The site on this target, a DUF35 domain-containing protein from Actinomycetes (possibly a single domain of it), posed a problem of mixed chemistry. Arginines lay close to acidic residues, with valines, a proline and cysteines among them. A binder had to accommodate both signs of charge and cover nonpolar surface without burying polar groups unpaired.

Target sequence: MTTRTETTSAGTDRRIVGAGGIRPDGTPILTISVCPRCTRRWFPQRQICAACAHDELDHVEAGRGGIAYASTVVRIGAPGFATPYVLSYVDVDGVRVLTHTDPADPSKPEALTPGTRVTFTVGPIGTTGEVELWSYRVRAADAPGIDR

Starting antibody Fv: VH: DVQLQESGPSLVKPSQTLSLTCSVTGDSIKYYRWSWIRKFPGNRLEYMGYVDRDGATGYNPSLKSRISITRDTSKNQYYLDLNSVTTEDTATYYCANGILLYWGQGTLVTVSA VL: DIVLTQSPATLSVTPGNSVSLSCRASQSISRNLHWYQQKSHESPRLLIKYANTLLSGIPSRFSGSGSGTDFTLSINSVETEDFGMYFCQQSQEEIYTFGGGTKLEIK

The two are predicted to dock like this:
Amino acid sequence: MTTRTETTSAGTDRRIVGAGGIRPDGTPILTISVCPRCTRRWFPQRQICAACAHDELDHVEAGRGGIAYASTVVRIGAPGFATPYVLSYVDVDGVRVLTHTDPADPSKPEALTPGTRVTFTVGPIGTTGEVELWSYRVRAADAPGIDR
Amino acid sequence: DVQLQESGPSLVKPSQTLSLTCSVTGDSIKYYRWSWIRKFPGNRLEYMGYVDRDGATGYNPSLKSRISITRDTSKNQYYLDLNSVTTEDTATYYCANGILLYWGQGTLVTVSA
Amino acid sequence: DIVLTQSPATLSVTPGNSVSLSCRASQSISRNLHWYQQKSHESPRLLIKYANTLLSGIPSRFSGSGSGTDFTLSINSVETEDFGMYFCQQSQEEIYTFGGGTKLEIK
Repeated sequence: MTTRTETTSAGTDRRIVGAGGIRPDGTPILTISVCPRCTRRWFPQRQICAACAHDELDHVEAGRGGIAYASTVVRIGAPGFATPYVLSYVDVDGVRVLTHTDPADPSKPEALTPGTRVTFTVGPIGTTGEVELWSYRVRAADAPGIDR
Repeated sequence: DVQLQESGPSLVKPSQTLSLTCSVTGDSIKYYRWSWIRKFPGNRLEYMGYVDRDGATGYNPSLKSRISITRDTSKNQYYLDLNSVTTEDTATYYCANGILLYWGQGTLVTVSA
Repeated sequence: DIVLTQSPATLSVTPGNSVSLSCRASQSISRNLHWYQQKSHESPRLLIKYANTLLSGIPSRFSGSGSGTDFTLSINSVETEDFGMYFCQQSQEEIYTFGGGTKLEIK
């Protein structure tokens, strides 16, 4: 698990979890691993292919667009993760990623329809103590031409 | 060093089955994906399909009713069968690994009466 | 089907000059694009994987850029050994497709 802590300009600590990093424009850097022997793809990135045990994988930045595979509203969650919130499985670049989802209406969160095109963002997912936990999130893509 | 070599007939008559063998040395074929590609006159490349571990396959939809890719791990070989060929199937046929890094030298197959 | 369109079809260049070859995908393929060189009577040779990663042993005058739908192979100071066919290939889907190729020839 890769984490790092940043302090915002307002002095609030945040910890980036689950993703490899954040670009200056605030988008996540999702790194996948591709096995050059069996062609299988992995997320989070791996040193060793879980399918064929090859130990020299290619590490590639995934695209910023994906397709919702499944989505649900979580109404009973762990401490530090205020409910309700939306979780989705999203297919991107041959891997399936579990991610928090920005609903169209935050006051009435609804699950995404399977097949919805989404764009990855970075934002808060919860807290631990006084530290905000930040990770990759998705939202429905608004227009054609977004990297899919 | 992984090496691949195609073998089989260079001339096949229309309506027959084109059958090629890829012999692999330097690694076992058992756990990895292996591919067939062809190059038509005029320099157009077409990915034909693959055989994966456990014998799983994937085929180019344009060939799906005619193509079969199989393997024999005891001989370290995998095979291409293309049924009901026409002159449009005249091409240089290559075997390659799954990410197309290692290629055979290619074998020209002419389909002619 | 993901269609890769290469342009130009033929590119004539004097050795020593630099060139750029274009590959455009019909839909986003992220960085899942690879470049090959094929000289007469040879098998294709992988030059660049994942848009911009140069394979070991390939001269540094070759470089790649792009993501999504628009990709470029650049050759700085073309040498006589560089003439031949160049193909792009996508691996976004398990059934790969190739571009139509660009022939690089001496002017």

All structures and binding changes described here were predicted by computation, and none was observed experimentally. Antibody residues carry H: for the heavy chain or L: for the light chain, and target residues have no prefix. Numbering is sequential along each chain and follows no antibody scheme.

At the start, the heavy chain faced the stretch from P36 to R40, along with A51 and C52. The light chain met V34, R41, D58, V60, E61, D93 and D147. A script chose the substitutions, and each mutant was built on and compared with the current lead, initially the starting Fv.

L:Y50A shortened a CDR-L2 tyrosine that lay against V34, D58 and V60. According to the prediction, this mutant bound far worse than the current lead, and it was dropped. No reliable complex emerged, so its contacts could not be read. A methyl group probably could not cover the valines as the broad aromatic ring had.

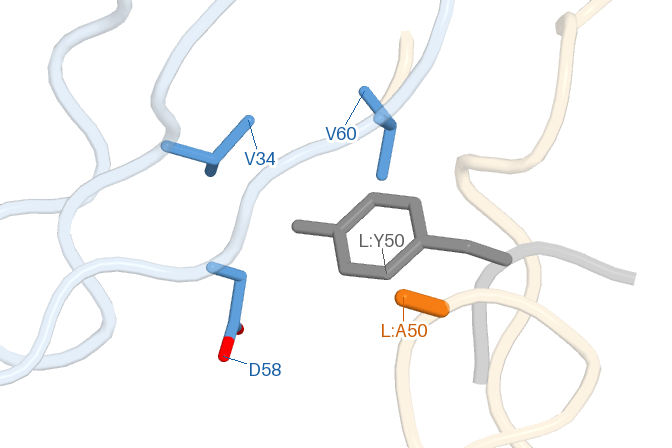
L:Y50A beside V34, D58 and V60, with the old side chain gray, the new one orange and target residues blue. Only one of the repeated predictions is pictured each time, with dashes for its possible hydrogen bonds; only those that persist from model to model count as bonds in the text.

L:S30N and L:Y50M came together, replacing a CDR-L1 serine hydrogen-bonded to D93 and the same tyrosine over the valines. The mutant was predicted to bind far worse and was discarded. Again the model found no dependable placement. Methionine is hydrophobic but flexible and may have been a poor stand-in for a flat ring, although this pair alone could not assign the blame.

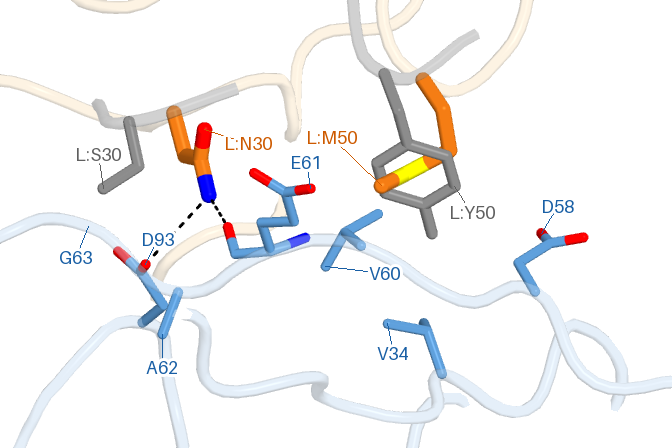
L:S30N and L:Y50M among target residues including V34, D58, V60 and D93.

H:A56N altered a CDR-H2 alanine with no persistent target contact, while L:R31K replaced a CDR-L1 arginine that formed a salt bridge with E61. Predicted binding went up, and both substitutions were carried into the new current lead.

H:N56 stayed clear of the target, and L:K31 only grazed V60 and E61. Elsewhere, H:R53 gained packing against C38 and C52, and H:D54 formed a salt bridge with R40. H:D27 lost its salt bridge to R37, H:Y32 left C52, and H:R33 no longer sat near the like charge of R40. A better charge arrangement around R40 may have outweighed the losses, but neither substitution could be credited individually.

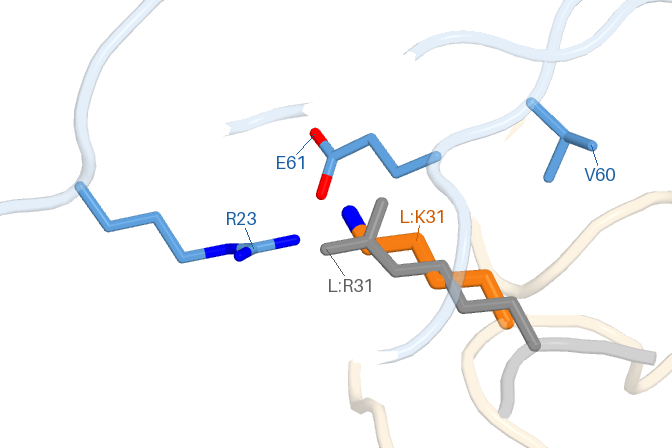
L:R31K near R23, V60 and E61.

H:I99M changed the CDR-H3 isoleucine that rested on P36. The model predicted weaker binding than for the current lead, so isoleucine stayed. Methionine reached T39 as well as P36, and H:Y32 gained a hydrogen bond to R37. However, H:R53 drew away from C38 and C52, and L:S30 lost a hydrogen bond to the G63 backbone. The longer side chain may have shifted the Fv enough to loosen contacts some distance away.

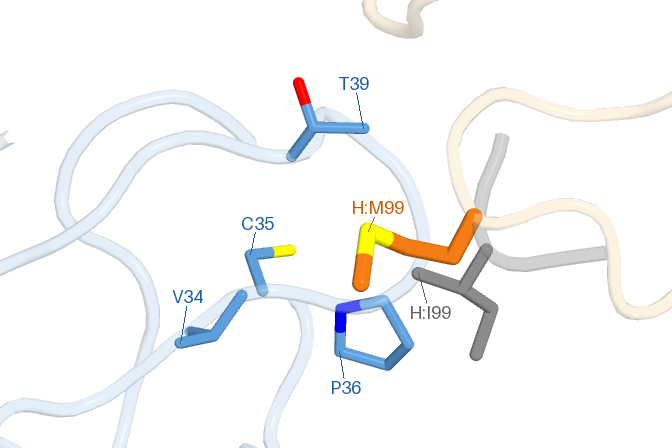
H:I99M with V34, C35, P36 and T39.

H:G98A added a methyl group to a CDR-H3 glycine that just brushed T39. It came with L:S91K, at a CDR-L3 serine whose backbone hydrogen-bonded to R41. This mutant was expected to bind far worse and was not kept. It gave no trustworthy model of the complex. Lysine could have been repelled by R41, or alanine could have crowded T39 or strained the loop, and the result did not separate these possibilities.

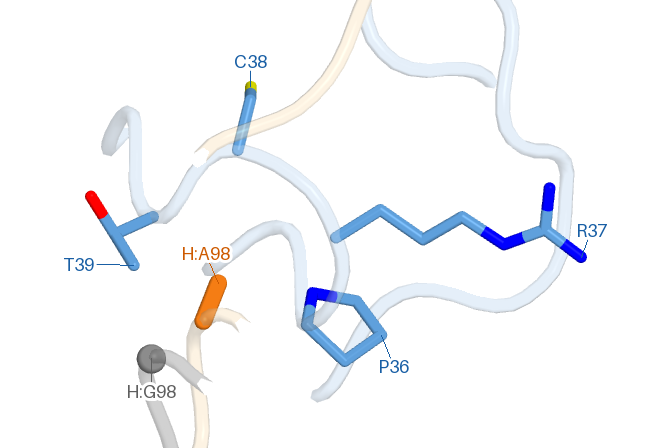
H:G98A beside P36, R37, C38 and T39.

H:R33Q removed the charge from a CDR-H1 arginine that hydrogen-bonded to T39, packed against it and made a backbone-to-backbone hydrogen bond with R37. Binding went down in the prediction, and arginine was retained. Glutamine made all the same interactions, so the contacts did not explain the decline.

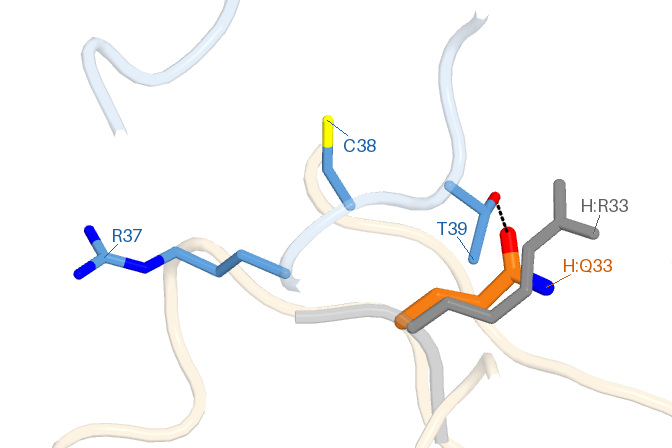
H:R33Q with R37, C38 and T39.

L:K31Y replaced the lysine in faint contact with V60 and E61, and L:S91N replaced the serine whose backbone bonded to R41. According to the prediction, the mutant bound about as well as the current lead, which remained unchanged. Tyrosine packed against E61, and asparagine preserved the backbone bond to R41. Such a bond needs no particular side chain, which may explain why a modest, neutral replacement was accommodated. The result also suggested that a positive charge at L:31 was dispensable.

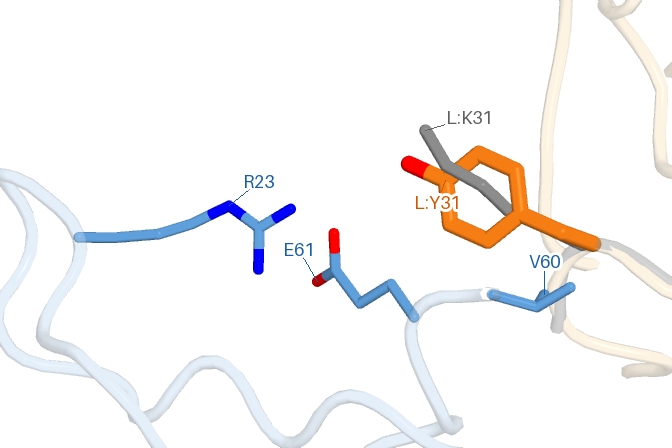
L:K31Y near R23, V60 and E61.

H:R53Y put an aromatic ring in place of a CDR-H2 arginine. That arginine packed against C38, R40, A51 and C52 and hydrogen-bonded to the A51 backbone, despite the nearby positive charge of R40. The mutant was modelled as a far worse binder and was set aside.

Tyrosine removed the like-charge pairing, hydrogen-bonded to R40 and still packed against C38, R40 and A51. It lost both the C52 contact and the bond to the A51 backbone. Arginine's flexible reach and its ability to donate to a backbone carbonyl were apparently worth more than relief from repulsion.

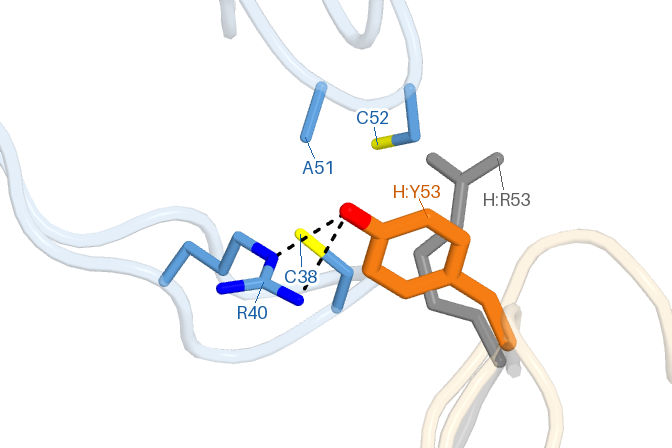
H:R53Y among C38, R40, A51 and C52.

L:Y50D placed a short acid where tyrosine covered V34, D58 and V60. Predicted binding fell steeply, and the current lead stood. The model could not settle on a convincing bound arrangement. Aspartate probably left the valines uncovered while also bringing a negative charge close to D58.

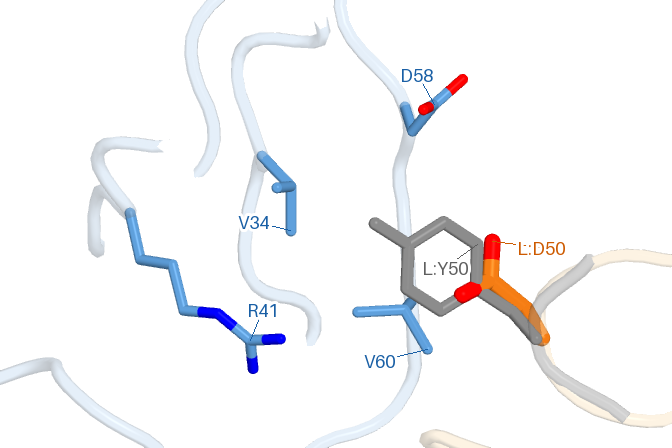
L:Y50D laid onto the earlier design's pose, with V34, R41, D58 and V60.

H:W34N exchanged a bulky CDR-H1 tryptophan, which had no lasting contact with the target, for a small polar residue. According to the prediction, the mutant bound better than the current lead, and it took over that role.

Asparagine did not engage the target either. However, H:D27 recovered its salt bridge to R37, and new backbone-to-backbone hydrogen bonds joined H:Y31 to C38 and H:I99 to P36. The effect was therefore probably indirect, with the smaller residue letting the heavy-chain loops settle against the target's main chain. This position usually faces into an antibody's core, so the effect on folding would need a separate check.

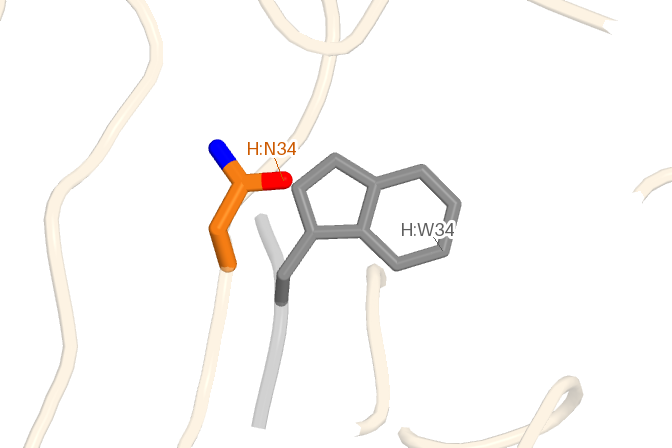
H:W34N, with no target residue close enough to be drawn.

L:Y50Q tried a neutral amide in place of the ring lying on V34, D58 and V60. The mutant was predicted to bind worse, and tyrosine was kept. Glutamine still packed against D58 and V60 but missed V34, and the backbone bond between H:Y31 and C38 disappeared. Together with the alanine, methionine and aspartate mutants, this suggested that the patch needed a broad, rigid side chain to span it.

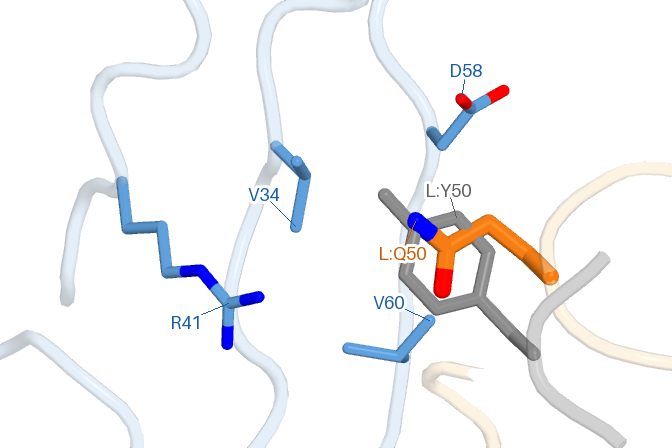
L:Y50Q with V34, R41, D58 and V60.

L:S28Y and L:S30N replaced CDR-L1 serines, the first hydrogen-bonded to and packed against D147, the second hydrogen-bonded to D93. Computed binding stayed roughly level, and neither substitution was adopted.

Tyrosine gave up D147 and leaned on R148. Asparagine kept the bond to D93, packed against it and added a bond to the E61 backbone, while L:S91 lost its hydrogen bonding to R41. Gains and losses may have cancelled. The tolerance of L:S30N here also pointed to L:Y50M as the likelier cause of the earlier pair's drop, although the backgrounds differed.

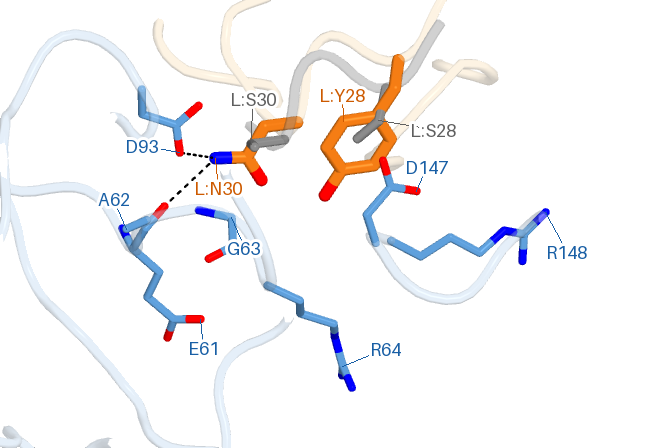
L:S28Y and L:S30N among target residues including E61, D93, D147 and R148.

H:R33T shortened the arginine that packed on and hydrogen-bonded to T39 while pairing with the R37 backbone. The prediction put this mutant about level with the current lead, so it was not taken forward. Threonine kept those interactions and added a hydrogen bond to the C38 backbone. Neither length nor positive charge seemed essential here, which left the poorer glutamine result, obtained on an earlier lead, unexplained.

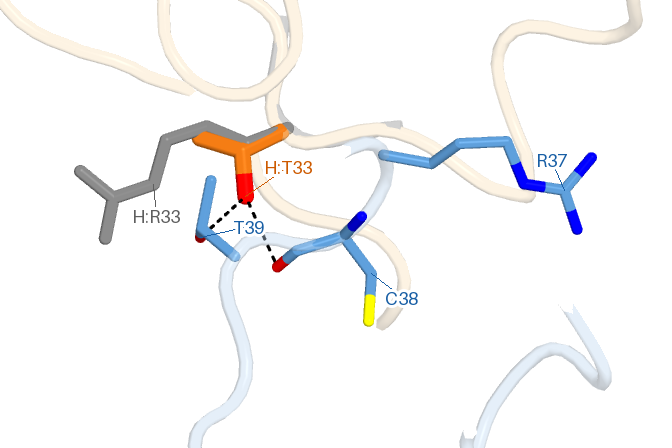
H:R33T beside R37, C38 and T39.

H:Y31H changed a CDR-H1 tyrosine that packed against R37 and C52 and made a backbone bond to C38. It was paired with H:R33L, at the arginine contacting R37 and T39. The mutant was expected to bind about as well, and the current lead was retained. Histidine reproduced the tyrosine's contacts. Leucine lost the hydrogen bond to T39 but kept the packing and the backbone bond to R37. This part of the loop seemed to rely more on main-chain pairing and shape than on side-chain hydrogen bonds.

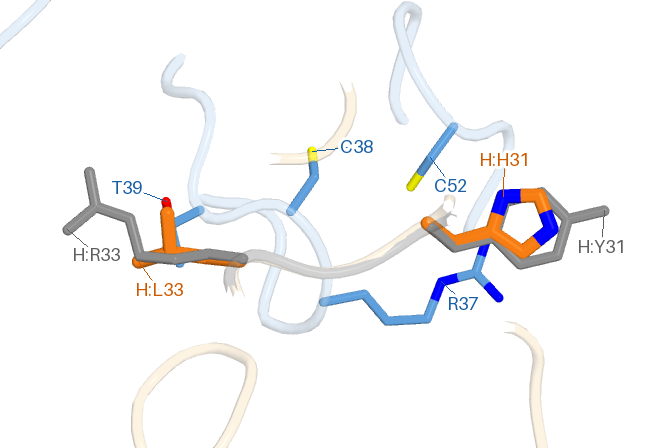
H:Y31H and H:R33L with R37, C38, T39 and C52.

H:Y31F removed only the hydroxyl from the tyrosine that lay against R37 and C52 and paired with the C38 backbone. Predicted binding was essentially unchanged, and tyrosine stayed. Phenylalanine kept the same packing and backbone bond, suggesting that the hydroxyl contributed little.

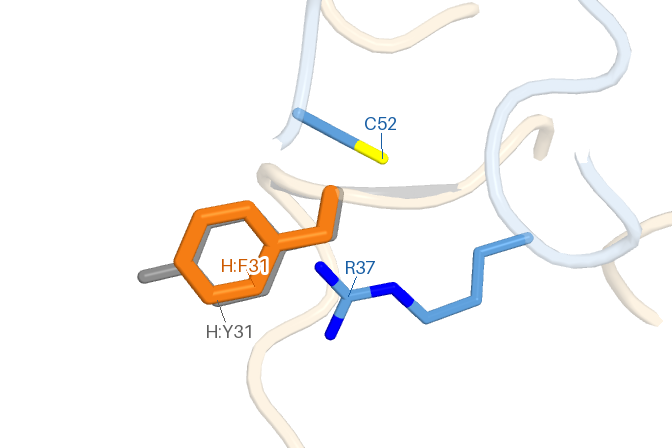
H:Y31F against R37 and C52.

The best design overall carried H:W34N, H:A56N and L:R31K. It was predicted to bind far better than the starting Fv, with a confidently modelled interface, even though none of these side chains made a firm contact with the target.

Final design: VH: DVQLQESGPSLVKPSQTLSLTCSVTGDSIKYYRNSWIRKFPGNRLEYMGYVDRDGNTGYNPSLKSRISITRDTSKNQYYLDLNSVTTEDTATYYCANGILLYWGQGTLVTVSA VL: DIVLTQSPATLSVTPGNSVSLSCRASQSISKNLHWYQQKSHESPRLLIKYANTLLSGIPSRFSGSGSGTDFTLSINSVETEDFGMYFCQQSQEEIYTFGGGTKLEIK

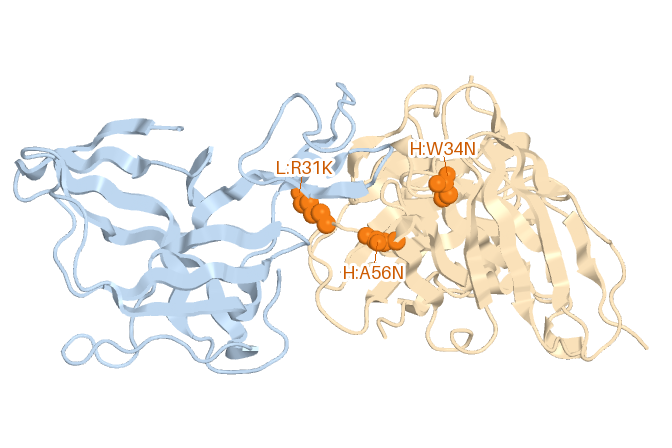
The whole final complex, with the target pale blue, the binder pale orange and the side chains that differ from the start as orange spheres.

For this target, the predictions favored tyrosine at L:50 to span V34, D58 and V60, and arginine at H:53 to pack near C38 and bond to the A51 backbone. They also favored backbone pairing of H:99, H:33 and H:31 with P36, R37 and C38, apparently helped by the smaller asparagine at H:34. Isoleucine was preferred to methionine at H:99. Each ring tried at H:31 was tolerated, and H:33 accepted arginine, threonine or, alongside H:Y31H, leucine.

Around this core, the best model matched H:D27 to R37, H:D54 to R40 and the framework residue L:K49 to D58. Neutral polar residues supplied hydrogen bonds: L:N32 and L:S91 to R41, L:S30 and L:Q92 to D93, and L:S28 to D147. Most of these pairings were never tested individually. The predictions argued against small, flexible or acidic replacements at L:50, tyrosine at H:53, glutamine at H:33, and the combination of H:G98A with L:S91K.